Researcher: The target is a DUF995 domain-containing protein from the Rhizobium/Agrobacterium group. Where does our 68-residue minibinder meet it?

Target sequence: MFKHSTFAPLIAVALFCLPAGAQAESFKSLTGQGYAVGPLAKNKAGIWGWTFMKSGTRYFCEMKVGVAYSGKEGMIGFTSSGRTISIDRGTYEANIGGPDASLPQYEDLKAGRLRASDVGSCRKQA

Starting binder: QSAKKKELKRALKEKEDDIKSSFSPKTFKQMKKAAKEYKKTGKIPKVKGFSLKMRQSLRFYIALLAIN

Modeller: The site spans target strands carrying V67, T79 and I85, a helix carrying T91, Y92, N95 and I96, and neighbouring loops. The binder's third helix covers the hydrophobic middle, flanked by its first and second helices. All structures and outcomes here are computed, and none has been tested by experiment.

Researcher: Does the binder variant with E to K at position 14 and Y to F at position 38 outperform the start?

Modeller: No, it is predicted to underperform badly. Originally, E14 forms a salt bridge with target R83, and Y38 hydrogen-bonds to target N95. Reversing the charge and removing the hydroxyl could undo both, but the variant cannot be placed reliably.

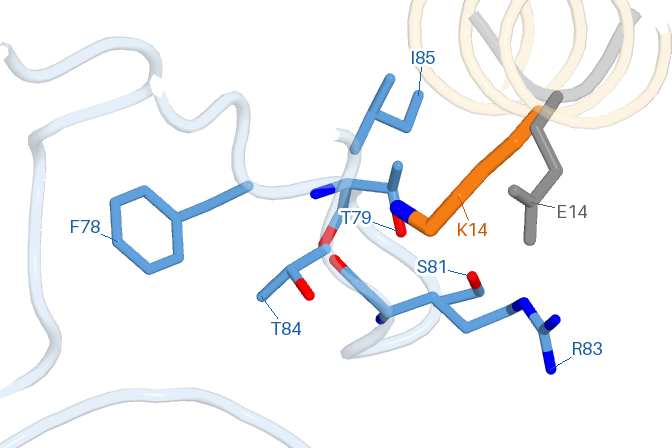
E to K at position 14, overlaid on the earlier pose near target T79, S81 and R83, with the old side chain gray, the new orange and target residues blue. Each close-up shows one of several predicted models, with close polar atoms joined by dashes; some don't hold up in repeat predictions, and the text doesn't count them.

Researcher: I need something at least as good as the incumbent. Does I to V at position 44 with Q to R at position 56 clear that bar?

Modeller: No, predicted binding falls far short, and the pose shifts. V44 still touches target I96. R56 keeps glutamine's bond to the target S102 backbone but loses that residue's side chain and target L103. It also approaches target R115, which may repel it.

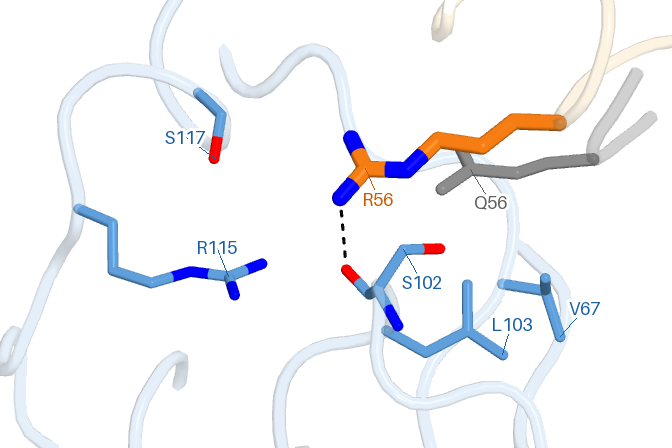
Q to R at position 56, near target S102, L103 and R115.

Researcher: I to M at position 67 would impair recognition. True?

Modeller: Not true; predicted recognition improves, making this the incumbent. Both side chains lie against target I87 and T91, so the contacts leave the gain unexplained. Flexible methionine may fit better than branched isoleucine.

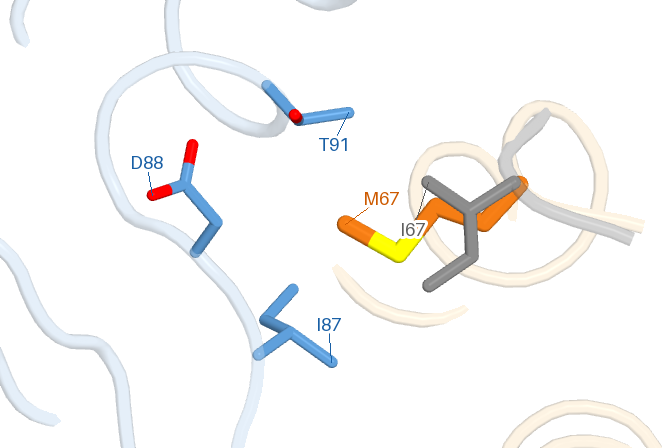
I to M at position 67, near target I87, D88 and T91.

Researcher: Tell me if Y to H at position 38 with R to K at position 59 compromises binding.

Modeller: It doesn't; modelled binding strengthens, and both carry forward. H38, in the second helix, rests on target N95 and bonds to its backbone. K59, in the third, loses target Y92 but retains target I96 and the salt bridge to target D100. First-helix contacts also rearrange, and neither mutation earns sole credit.

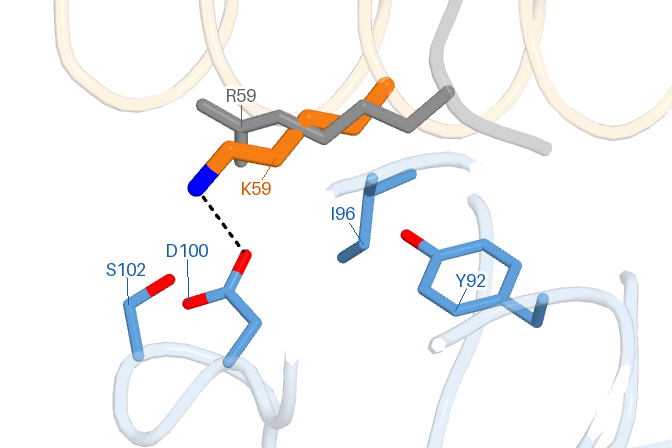
R to K at position 59, near target Y92, I96 and D100.

Researcher: Is it favourable to combine I to M at position 44, K to R at position 53 and A to Y at position 66?

Modeller: No, the prediction is strongly unfavourable. M44 keeps target I96, and Y66 leans further onto target N95. K53 bonds to the backbones of target K64 and S117, whereas R53 holds only the former. That loss or the added bulk may be responsible.

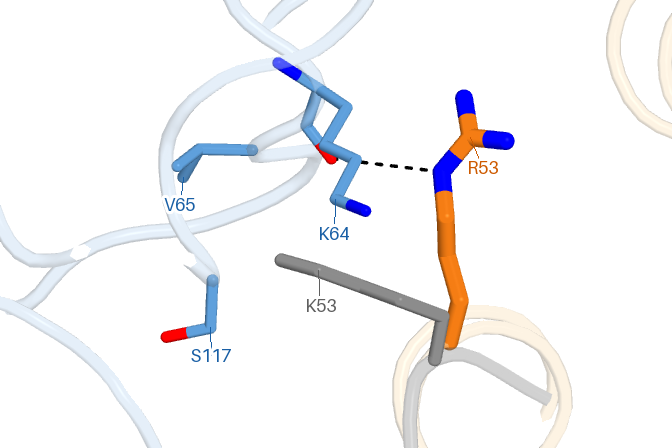
K to R at position 53, near target K64, V65 and S117.

Researcher: I'm thinking about D to E at position 18. Worth it?

Modeller: Not for binding; no change is expected, so the incumbent stays. D18 only grazes target S80, and the longer glutamate finds no lasting partner.

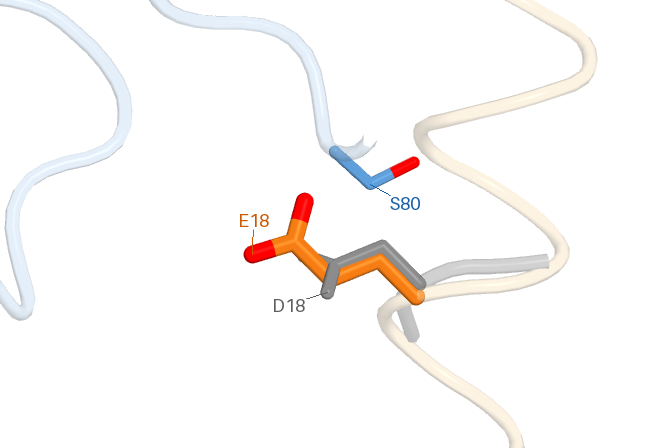
D to E at position 18, near target S80.

Researcher: Does D to E at position 18, with S to T at position 22 and I to V at position 44, outperform the incumbent?

Modeller: Yes, it is predicted to, and all three carry forward. The contacts don't show why: position 18 still skims target S80, position 22 has no steady partner, and loop position 44 still meets target I96.

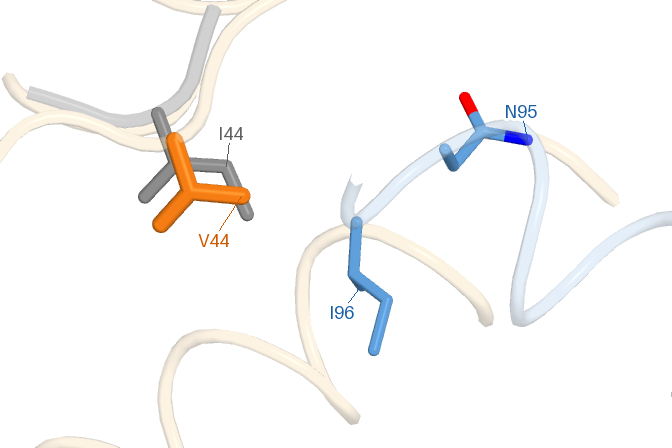
I to V at position 44, near target N95 and I96.

Researcher: Is R to Y at position 10 at least as good as the new incumbent?

Modeller: Yes, it matches it in the predictions, without replacing it. Tyrosine removes a positive charge near target R83 but gains no stable contact, suggesting that this repulsion costs little.

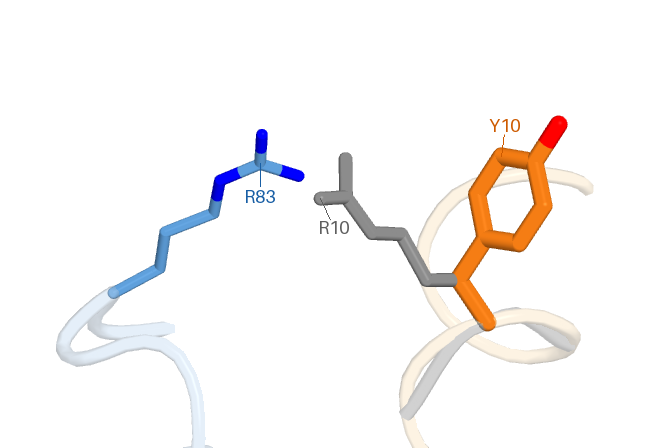
R to Y at position 10, near target R83.

Researcher: K to W at position 59, F to M at position 60 and A to D at position 63 would together impair recognition. True?

Modeller: True, predicted recognition suffers severely, and no reliable pose emerges. In the incumbent, K59 pairs with target D100, F60 covers target G66, V67, G77 and I87, and A63 sits against target Y92. Losing the salt bridge and flat phenyl ring while pushing a charge into hydrophobic packing could each hurt.

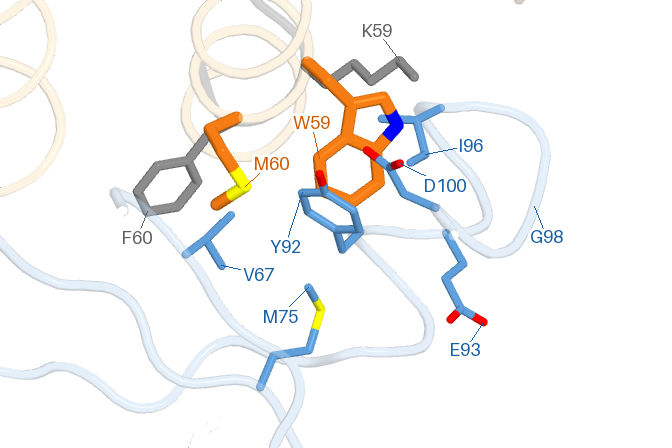
F to M at position 60 and K to W at position 59, overlaid on the earlier pose near target V67, Y92, I96 and D100.

Researcher: Tell me if binding is compromised by H to Y at position 38, K to R at position 59 and M to I at position 67.

Modeller: Yes, these reversions are predicted to weaken it greatly. Y38 and R59 keep their predecessors' contacts, but I67 reaches only target T91, where M67 also reaches target I87 and D88. This fits methionine's earlier gain, though the other mutations may contribute.

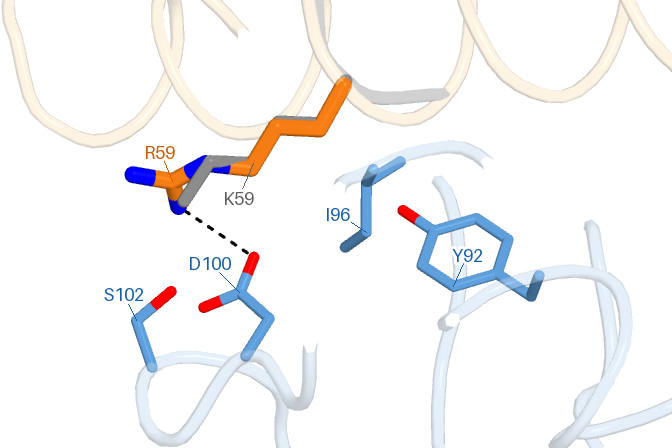
K to R at position 59, near target Y92, I96 and D100.

Researcher: Is E to V at position 14 with K to L at position 53 favourable?

Modeller: No, computed binding is far worse. V14 touches target R83 and I85 but gives up hydrogen bonds to target T79, S80 and S81. L53 touches target K64 and V65 but loses lysine's backbone bonds. Nonpolar packing seems a poor substitute at these polar edges.

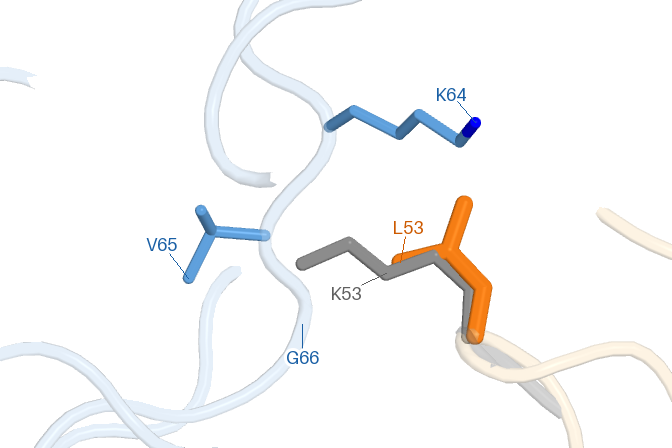
K to L at position 53, with the old binder overlaid on the new pose, near target K64, V65 and G66.

Researcher: Consider R to I at position 10, E to D at position 18 and V to K at position 44. Worth it?

Modeller: Probably not; binding is predicted to fall sharply. I10 only brushes target R83, and D18 settles against target S80. K44 loses valine's hold on target I96, a plausible cause, although binder K53 also lets go of target K64.

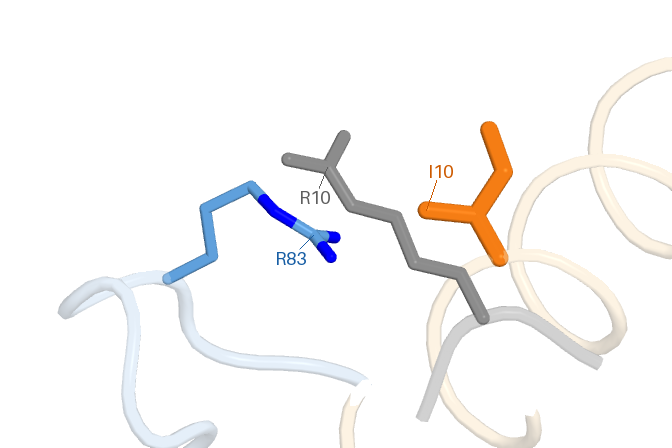
R to I at position 10, near target R83.

Researcher: Does A to S at position 11 outperform the incumbent?

Modeller: No, it is predicted to underperform. Both residues lightly touch target T79 and I85, and serine also skims target R83. Nearby, binder E14 loses its bonds to the backbones of target S80 and S81, so the hydroxyl may disturb that network.

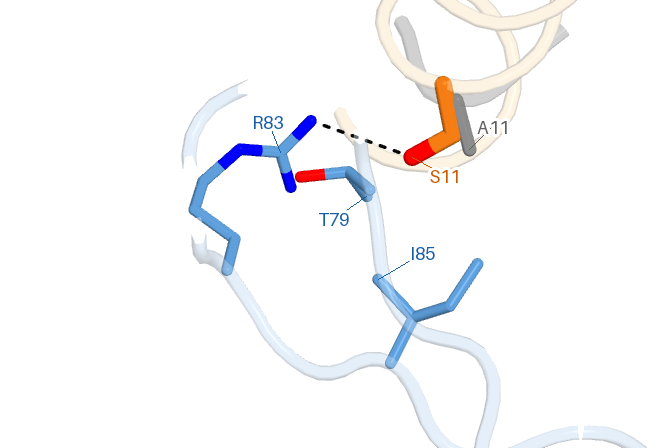
A to S at position 11, near target T79, R83 and I85.

Researcher: Does K to I at position 59 with I to Q at position 62 at least match the incumbent?

Modeller: No, modelled binding falls far short, and the binder adopts a different pose. I59 meets target Y92 and N95 instead of I96 and D100, while position 62 trades a faint contact with target N95 for one with target T91. Isoleucine cannot form lysine's salt bridge, which may help anchor the third helix.

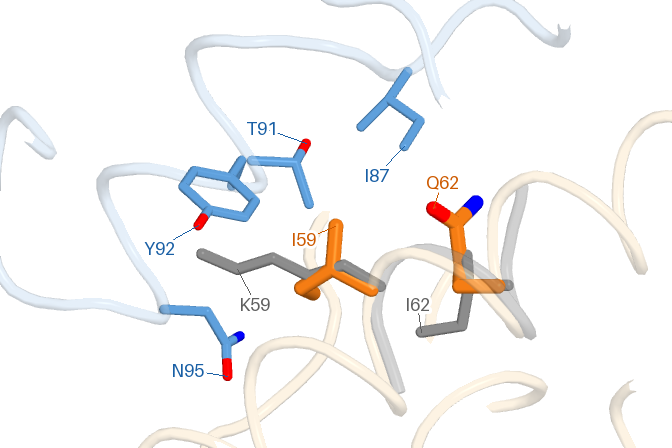
K to I at position 59 and I to Q at position 62, with the old binder overlaid on the new pose, near target T91, Y92 and N95.

Researcher: E to R at position 7 with L to I at position 52 would impair recognition. True?

Modeller: True, predicted recognition is impaired. R7 loses glutamate's packing against target I85, and I52 loses leucine's faint contact with target S102 and S117. Binder K4 also loses its bond to the target S86 backbone, suggesting a looser first helix.

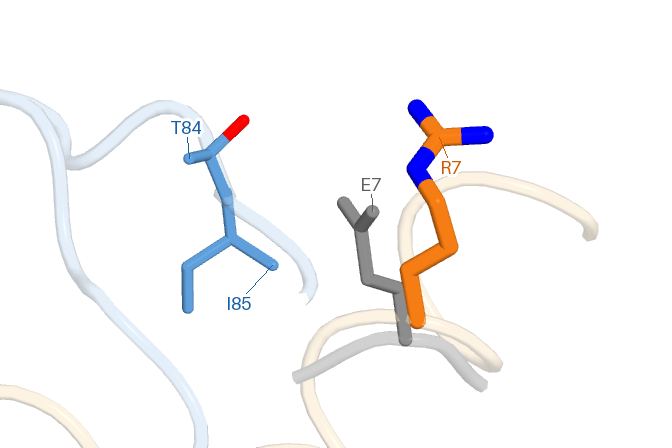
E to R at position 7, near target T84 and I85.

Researcher: Tell me if V to L at position 44 compromises binding.

Modeller: No, predicted binding is about the same, so the incumbent stays. Leucine rests against target I96 as valine does, suggesting room for either hydrophobic side chain.

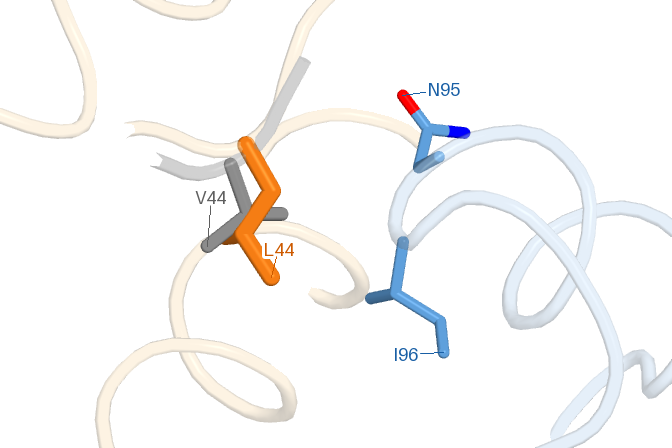
V to L at position 44, near target N95 and I96.

Researcher: Which design is best overall?

Modeller: The one carrying E18, T22, H38, V44, K59 and M67. It is predicted to bind far better than the start, and its interface is modelled with confidence.

Final binder: QSAKKKELKRALKEKEDEIKSTFSPKTFKQMKKAAKEHKKTGKVPKVKGFSLKMRQSLKFYIALLAMN

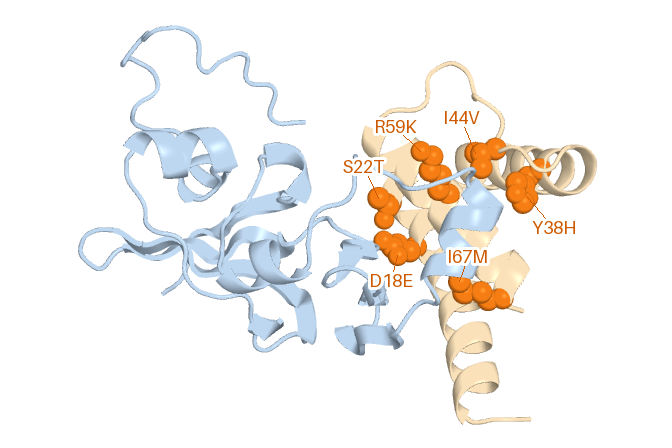
The whole final complex, with the target pale blue, the binder pale orange and side chains that differ from the start as orange spheres.

Researcher: What does this target want from a binder?

Modeller: The predictions favour a hydrophobic centre: aromatic F60 over target V67 and I87, small A63 against target Y92, and flexible M67 by target I87 and T91. Valine or leucine at position 44 covers target I96.

Around that, they favour polar partners: E14 for target T79, S80 and S81, H38 for target N95, K53 for the backbones of target K64 and S117, Q56 for target S102, and positive K59 for target D100.

They argue against serine at position 11. With less certainty, since these mutations came in combinations, they also disfavour nonpolar replacements at positions 14, 53 and 59, positive charges at 7, 14, 44 and 56, and a negative charge at 63.